The starting design was an 86-residue helical minibinder that laid its second and third helices against a largely helical face of a PCI domain-containing protein from a Candidatus Lokiarchaeota archaeon. All structures and binding effects described here were computed, not measured, and may be mistaken.

Target sequence: MNIEEFIKQLNKAQDLMSQEKYKEAIVLLEELKEIDKETNLNYNLTHRLYQLSSNCQSLYNQKIILMHINEISKNSTSLTLQKLNQILKDEFKINLEEKILVREIELLILRGLLSCRIEDNKILF

Starting binder sequence: MNELAEEIKGDLEEVRREVAKAKNRRAKKRILLERVEFWQSRRAYYEALYAKSKEGELSKEDKEFRELAKKFIDKLLELAREVLRE

Predicted complex (target, then binder):
Amino acid sequence: MNIEEFIKQLNKAQDLMSQEKYKEAIVLLEELKEIDKETNLNYNLTHRLYQLSSNCQSLYNQKIILMHINEISKNSTSLTLQKLNQILKDEFKINLEEKILVREIELLILRGLLSCRIEDNKILF
Amino acid sequence: MNELAEEIKGDLEEVRREVAKAKNRRAKKRILLERVEFWQSRRAYYEALYAKSKEGELSKEDKEFRELAKKFIDKLLELAREVLRE
Repeated sequence: MNIEEFIKQLNKAQDLMSQEKYKEAIVLLEELKEIDKETNLNYNLTHRLYQLSSNCQSLYNQKIILMHINEISKNSTSLTLQKLNQILKDEFKINLEEKILVREIELLILRGLLSCRIEDNKILF
Repeated sequence: MNELAEEIKGDLEEVRREVAKAKNRRAKKRILLERVEFWQSRRAYYEALYAKSKEGELSKEDKEFRELAKKFIDKLLELAREVLRE
């Protein structure tokens, strides 16, 4: 794959992300990471690739958390972050490290998409 | 103490000043989110450096910067919890 085609594929991944098609974008970005290992592309393209990959995974995680948080909040006014993570894992098959879950929730709060808060290892709805 | 640690310390102080001057909660959230995104991009830079480097070619300083960037993102989110607690 030449540089021009690699850039086109990065642009395609970014377009998929703008459409909230995060799973499709993740598949493409992972393929591009394999290509990047085999071809000695310039450093700026590798940086863009890793930036998009990290952002896409985080946005995907935020989307799936946001989809389920309303159901979870109906049953409790608060939960420990450990219990919240267990519910996501057991009931919704969402497997995140607790540190990553906390980070994604904080980002949702900062984005204004989630009105809960985190206090003393608990989420308060 | 290296130049990187001083840069991170200086950046945290700047964020605190900007947040203190913000008119409202929405403006504070915007400042914090923008700075978290900035440092996430810097972390991605070092992930790319790791991906392009042969094993053993990374300096101790480069490895330390990656870990410091991760820790600083955590500190920014901690600051967000403090500032938005009200």

The binder's K29, L32 and L33, early in helix 2, gathered around the target's L110. Farther along, that helix crossed the target's Y43, H47, Y50 and Q51, while helix 3 met the target's K99, R103 and E106. Each round was compared with the reference, the best design up to that point. Below, replaced residues are always the binder's, and the partners they touch are the target's.

Round 1 combined A48G in helix 2 with D74E in helix 3. A48 had rested on Y43, T46 and H47, and D74 had formed a salt bridge with K99. The calculation favored the pair, which became the reference. G48 only grazed Y43, T46 and Y50, and E74 hardly reached K99, so the contacts did not explain the gain.

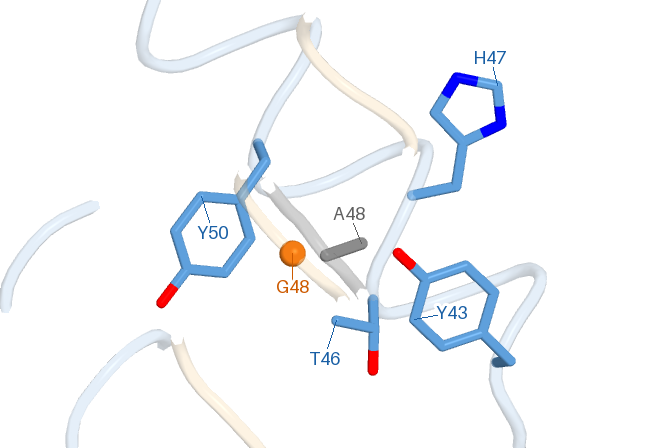
A48G near target Y43, T46, H47 and Y50, with the old side chain gray, the new one orange and target residues blue. In every panel, a dashed line is a polar contact in that particular model; the discussion ignores those that don't recur across predictions.

Round 2 tried S41N and Y45S in helix 2. S41 had hydrogen-bonded to H47 and Q51, while Y45 had packed on Y43 and H47. The modelled interface was about as good as before, and the reference stayed. N41 bonded to Q51 and N55, and S45 to H47 and Q51, perhaps offsetting the lost aromatic packing.

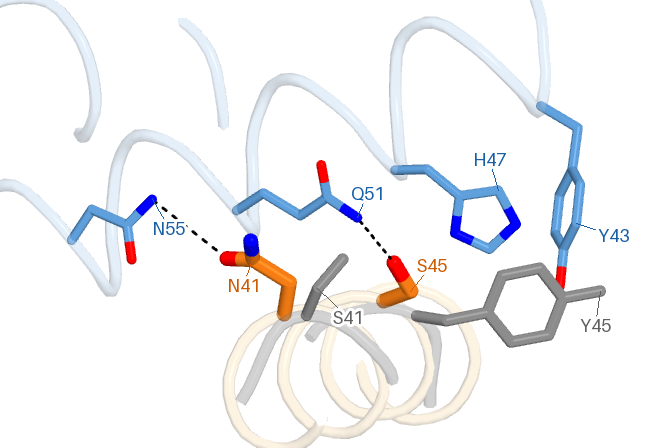
Y45S and S41N with target Y43, H47, Q51 and N55.

In round 3, E47R and A51L changed two helix 2 residues facing Y50, which E47 had brushed and A51 had packed against. A large predicted loss followed. R47 found no steady partner, L51 scarcely met Y50, and the binder's A44 left Q51. The bulkier leucine may have held the helix away.

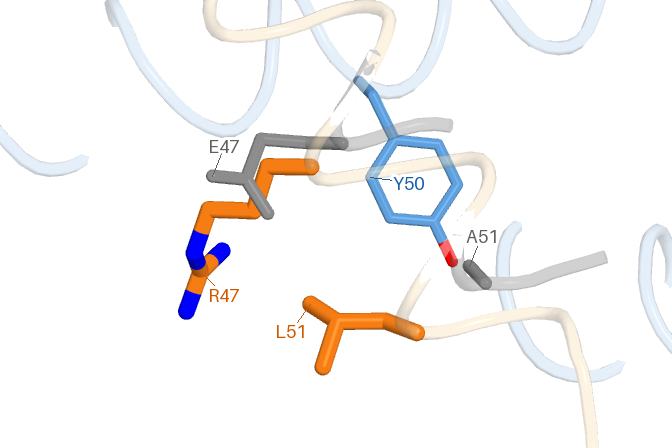
A51L and E47R beside target Y50.

Round 4 paired Q40K in helix 2 with R81M in helix 3. Q40 had skimmed L107, while R81 had packed on I118 and E106 and made a salt bridge with the latter. The modelled interface improved, and both replacements were kept. K40 made only light contacts, but M81 lay on E106 and I109. The binder's L77 and L84 gained packing on L107 and L110, and its R85 bonded to the backbone of I118. Better nonpolar packing plausibly outweighed the lost salt bridge.

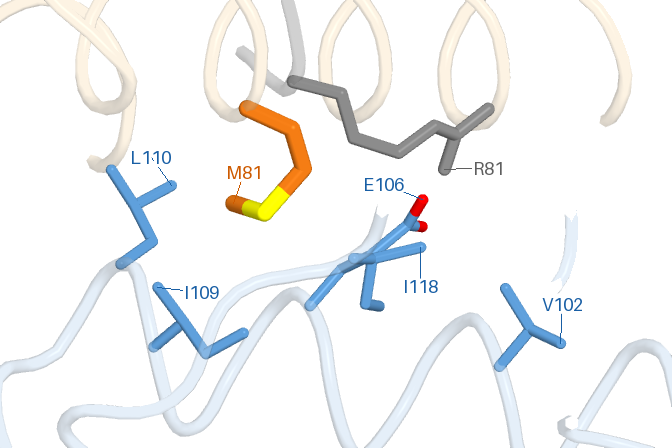
R81M with target V102, E106, I109, L110 and I118.

Round 5 introduced K52M and L77M. K52, in helix 2, had a salt bridge to D36 and a hydrogen bond to T46; L77, in helix 3, lay on E106 and L107. The calculation strongly disfavored the pair. M77 kept those partners, but M52 merely packed on T46, and backbone hydrogen bonds to Y43 and H47 disappeared. The lysine's amino group had probably anchored this end of the helix.

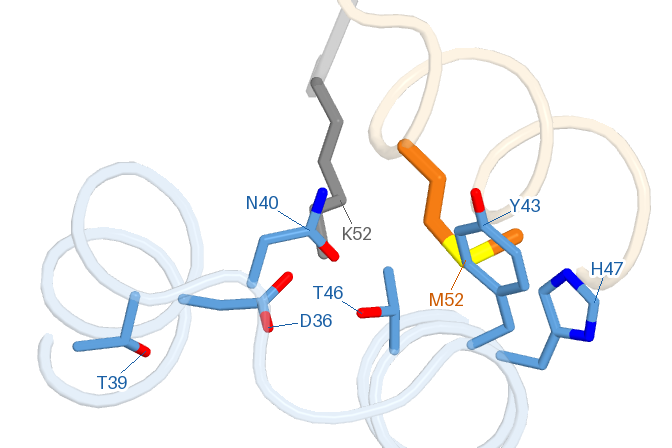
K52M with target D36, T39, N40, Y43, T46 and H47.

Round 6 brought A51K, at the contact with Y50, and E74H, at the faint contact with K99. The predicted loss was large. No reliable binding pose emerged, so crowding at Y50 could only be suspected.

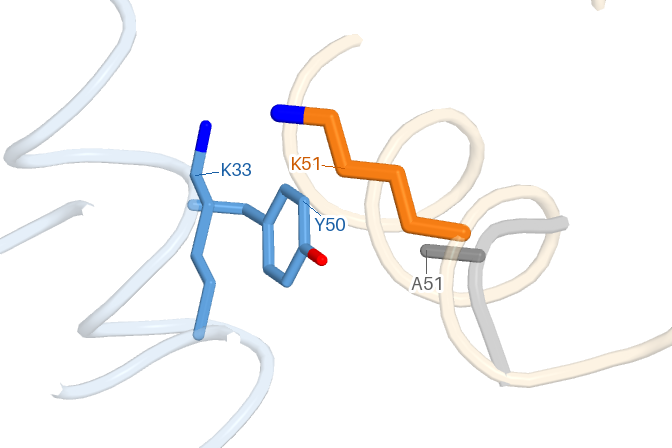
A51K, laid onto the reference pose, with target K33 and Y50.

In round 7, A44S altered a helix 2 alanine nestled against Y50 and Q51, and R85N replaced the helix 3 arginine bonded to the backbone of I118. The modelled interface deteriorated sharply, and the binder could not be placed with confidence. Asparagine may have been too short to reach I118, or serine too polar for the alanine's site.

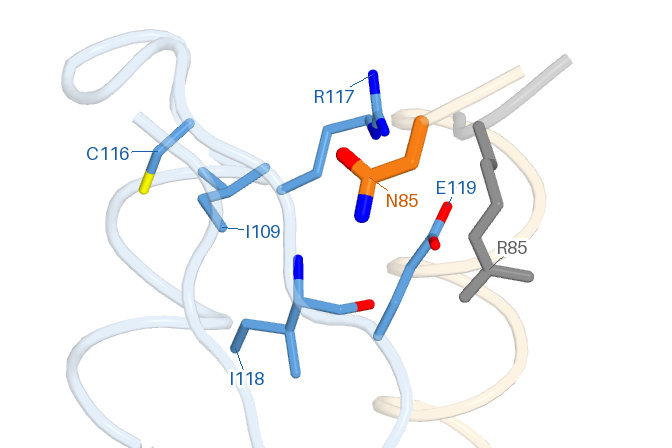
R85N, laid onto the reference pose, with target I109, C116, R117, I118 and E119.

Round 8 combined A44S with A51Y, changing both alanines that rested on Y50. This was heavily disfavored by the calculation. S44 hydrogen-bonded to H47 in place of its former packing, Y51 still met Y50, and the binder's S41 and R85 lost hydrogen bonds. The larger side chains may have disturbed the seating of the helices.

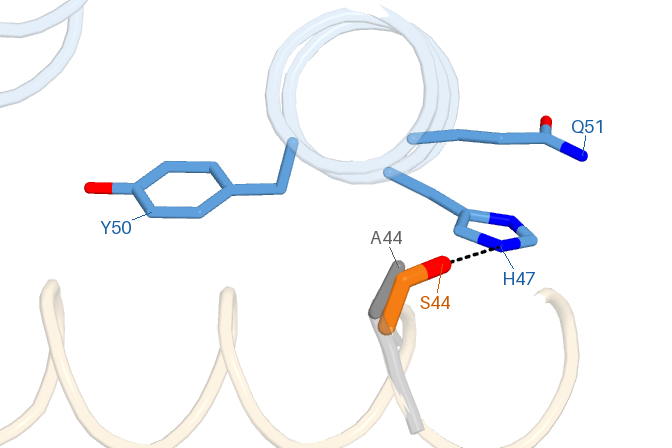
A44S with target H47, Y50 and Q51.

Round 9 tested L49F in helix 2, where leucine had packed on Y43 and made a backbone hydrogen bond to it, with M81L, where methionine had lain on E106 and I109. The result was a large predicted loss. F49 kept the packing without the bond, L81 traded I109 for I118, and the binder's L77 left L107. Branched leucine perhaps fitted less well than flexible methionine.

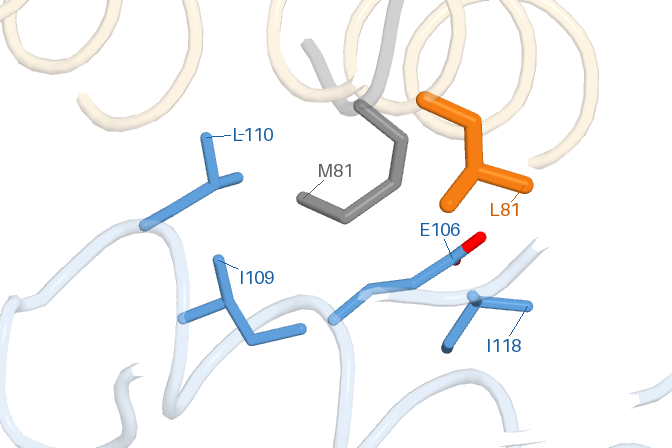
M81L with target E106, I109, L110 and I118.

Round 10 joined K40Y to Y45I. K40 had lightly touched N55, S58 and L107, and Y45 had packed on Y43 and H47. The calculation disfavored them by a wide margin. Without a dependable pose, the cause remained unclear.

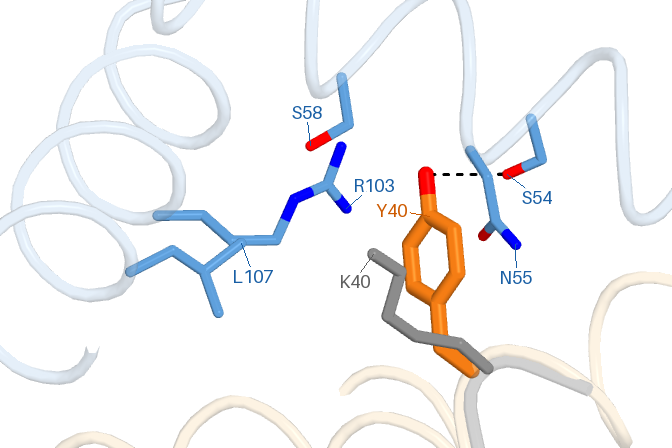
K40Y with target S54, N55, S58, R103 and L107.

In round 11, S41H replaced the serine bonded to H47 and Q51, and M81L the methionine on E106 and I109. The modelled interface became much worse. Both new residues kept those partners, but the binder's A44 left Y50 and, as in round 9, its R85 lost I118. The recurrence hinted that leucine at 81 unsettled helix 3.

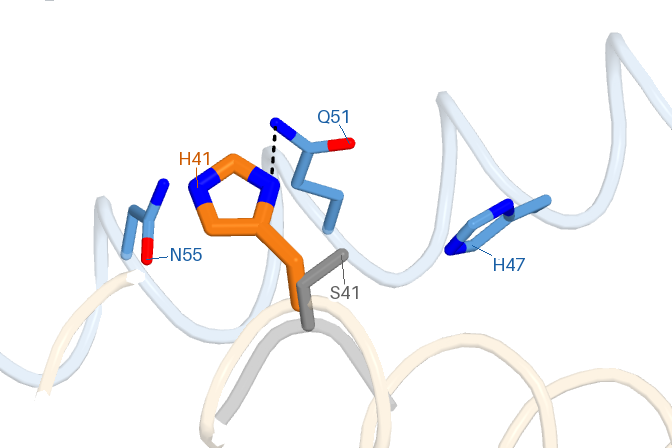
S41H with target H47, Q51 and N55.

Round 12 made L33Y in helix 2 and A80Y in helix 3. Both old residues had packed on L110, and L33 also on R111. A steep predicted loss resulted, with no trustworthy pose. The tyrosine rings probably overfilled the space around L110.

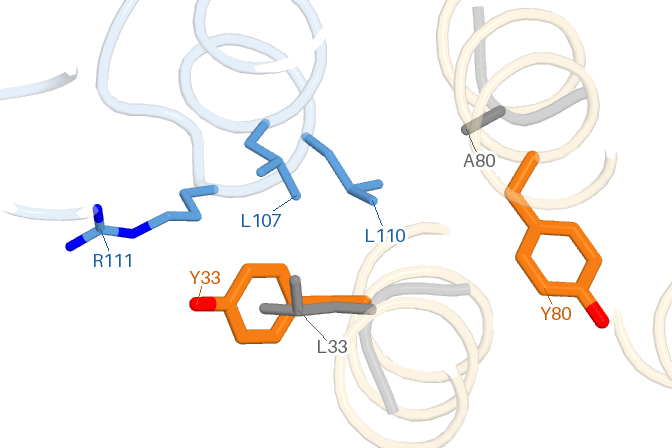
L33Y and A80Y, laid onto the reference pose, with target L107, L110 and R111.

Round 13 returned to Y45S, removing the ring that lay on Y43 and H47, and added K70T at a helix 3 position with no steady partner. This gave a predicted gain and a new reference. S45 hydrogen-bonded to H47 and Q51, while T70 grazed R103. The binder's K40 now bonded to S58 and packed on L107, and its E74 formed a salt bridge with R103, although its S41 lost H47. Removing a positive charge near R103 may have helped, since Y45S had brought no gain alongside S41N, but neither replacement was tested alone.

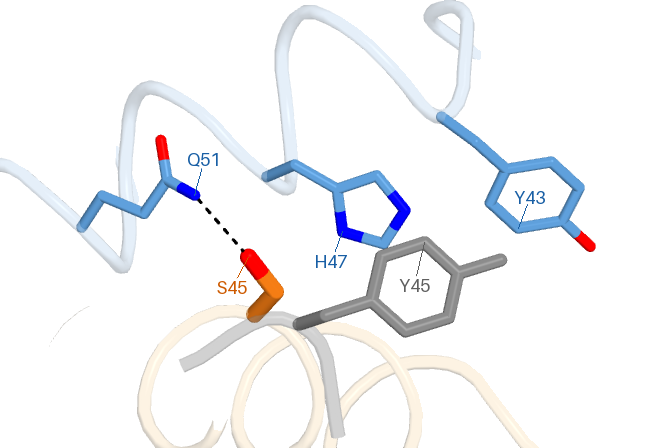
Y45S with target Y43, H47 and Q51.

Round 14 coupled A51N, against Y50, with M81R, restoring arginine where methionine had met E106 and I109. The modelled interface deteriorated greatly. N51 hydrogen-bonded to Y50 and R81 regained the E106 salt bridge, but packing on I109 was lost, as was the bond from the binder's S45 to Q51. The new polar contacts apparently could not repay a poorer fit.

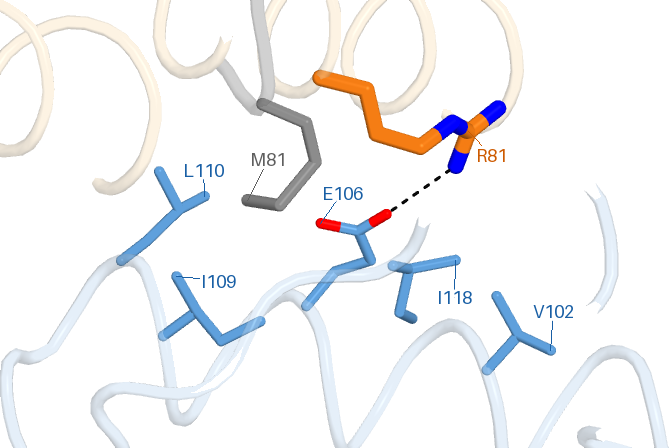
M81R with target V102, E106, I109, L110 and I118.

Round 15 tried N24T, in a loop with no steady target contact, and S41N, at the serine bonded to Q51. The calculation showed no real preference, and the reference stood. T24 stayed clear of the target, while N41 packed on Q51 and made a backbone hydrogen bond to it. Either small polar residue seemed adequate at 41.

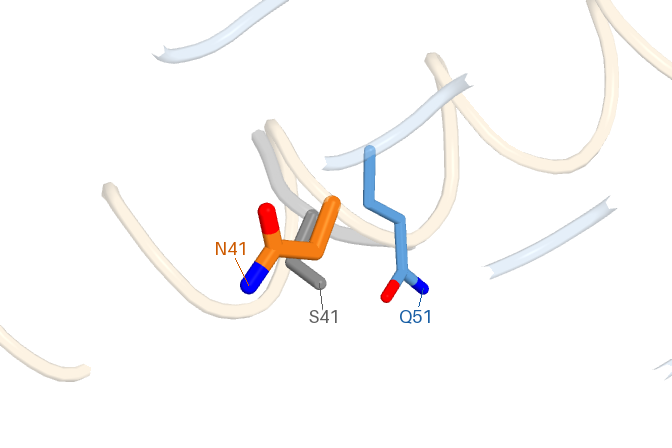
S41N beside target Q51.

In round 16, E6K changed a helix 1 residue outside the interface, and A51N again replaced the alanine on Y50. A predicted loss ensued, milder than in round 14. K6 found no partner, and N51 exchanged packing for a hydrogen bond to Y50. Position 51 was the likelier cause, given that every enlargement there had accompanied a loss.

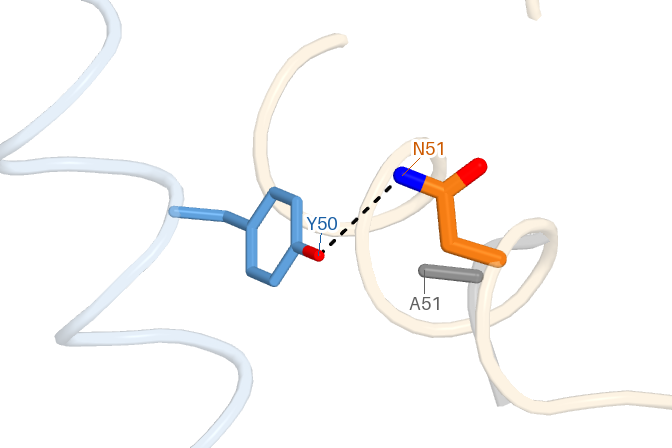
A51N beside target Y50.

Round 17 combined K40N with G48D. K40 had bonded to S58 and packed on L107, while G48 had just skirted T46 and Y50. The pair was strongly disfavored by the calculation. The binder shifted, with N40 only brushing R103, D48 pressing on Y50, and the binder's S45 and A51 losing contacts. Asparagine probably lacked lysine's reach, and aspartate may have intruded where glycine left room.

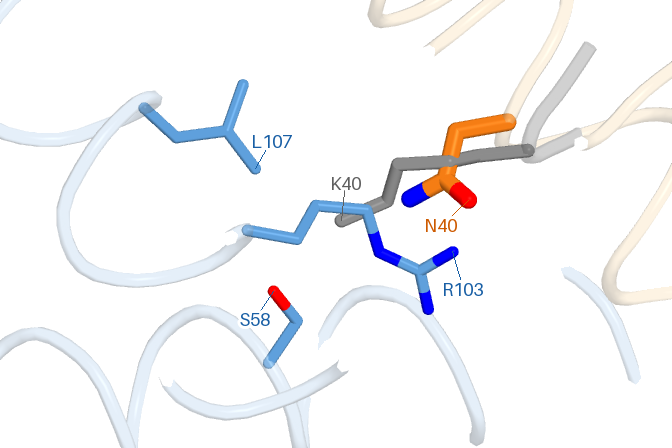
K40N with target S58, R103 and L107.

Round 18 applied E37R and A44D to helix 2, where E37 had lightly touched N55 and L107 and A44 had packed on Q51. The predicted loss was severe, and no convincing pose formed. Burying a carboxylate in the alanine's place would plausibly have been costly.

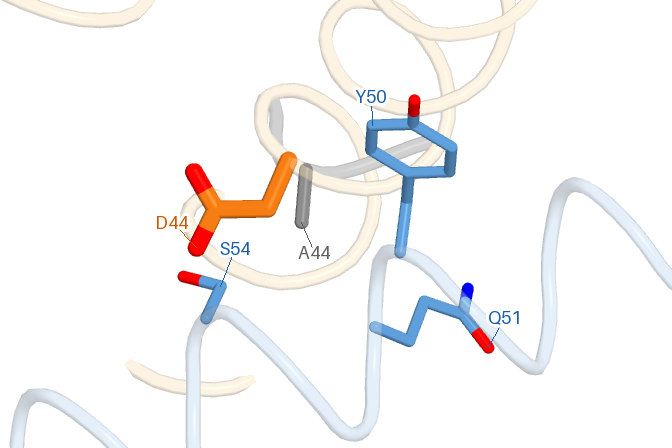
A44D, laid onto the reference pose, with target Y50, Q51 and S54.

Round 19 shortened a helix 2 residue on L110 with L32A and enlarged the one on Q51 with A44L. The modelled interface deteriorated badly, leaving the binder's position uncertain. A gap beside L110 or crowding at Q51 could each have been responsible.

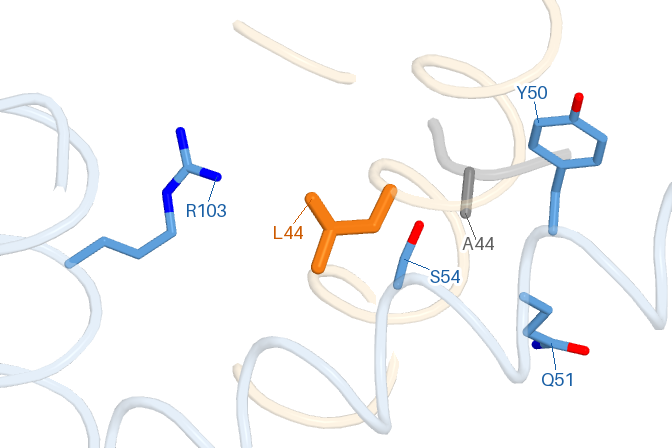
A44L with target Y50, Q51, S54 and R103.

The best design overall came from round 13 and carried Q40K, Y45S, A48G, K70T, D74E and R81M. Its interface was modelled with confidence, and the calculation favored it far above the start.

Final binder sequence: MNELAEEIKGDLEEVRREVAKAKNRRAKKRILLERVEFWKSRRASYEGLYAKSKEGELSKEDKEFRELATKFIEKLLELAMEVLRE

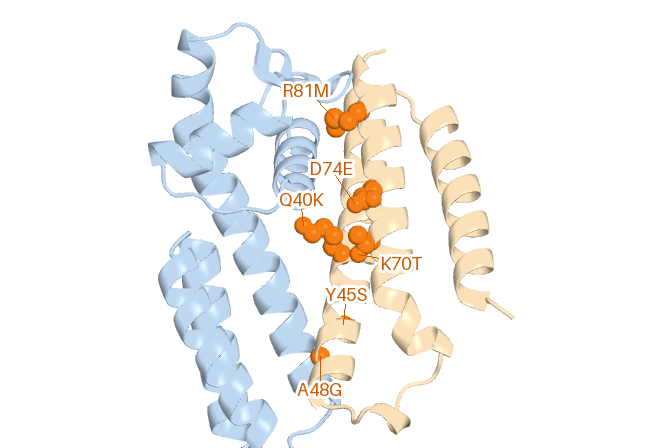
The final complex, with the target pale blue, the binder pale orange and side chains differing from the start as orange spheres.

The predictions favored a close nonpolar fit around the target's L107, I109 and L110, supplied by the binder's L32, L33, L77, A80, M81 and L84, with methionine preferred to leucine or arginine at 81. Along the target's H47, Y50 and Q51 they favored small binder residues: alanine at 44 and 51, glycine at 48, and hydrogen-bonding serine at 41 and 45, with asparagine tolerated at 41. The favored charged residues were the binder's K52 toward the target's D36 and T46, K40 toward S58, and E74 toward R103.

Designs with bulkier or more polar side chains at binder positions 44 and 51, with tyrosines crowding the target's L110, or with either of those lysines replaced were disfavored. Because replacements came in pairs, each single preference remained an inference, but in these models an added hydrogen bond or salt bridge did not make up for disturbed packing.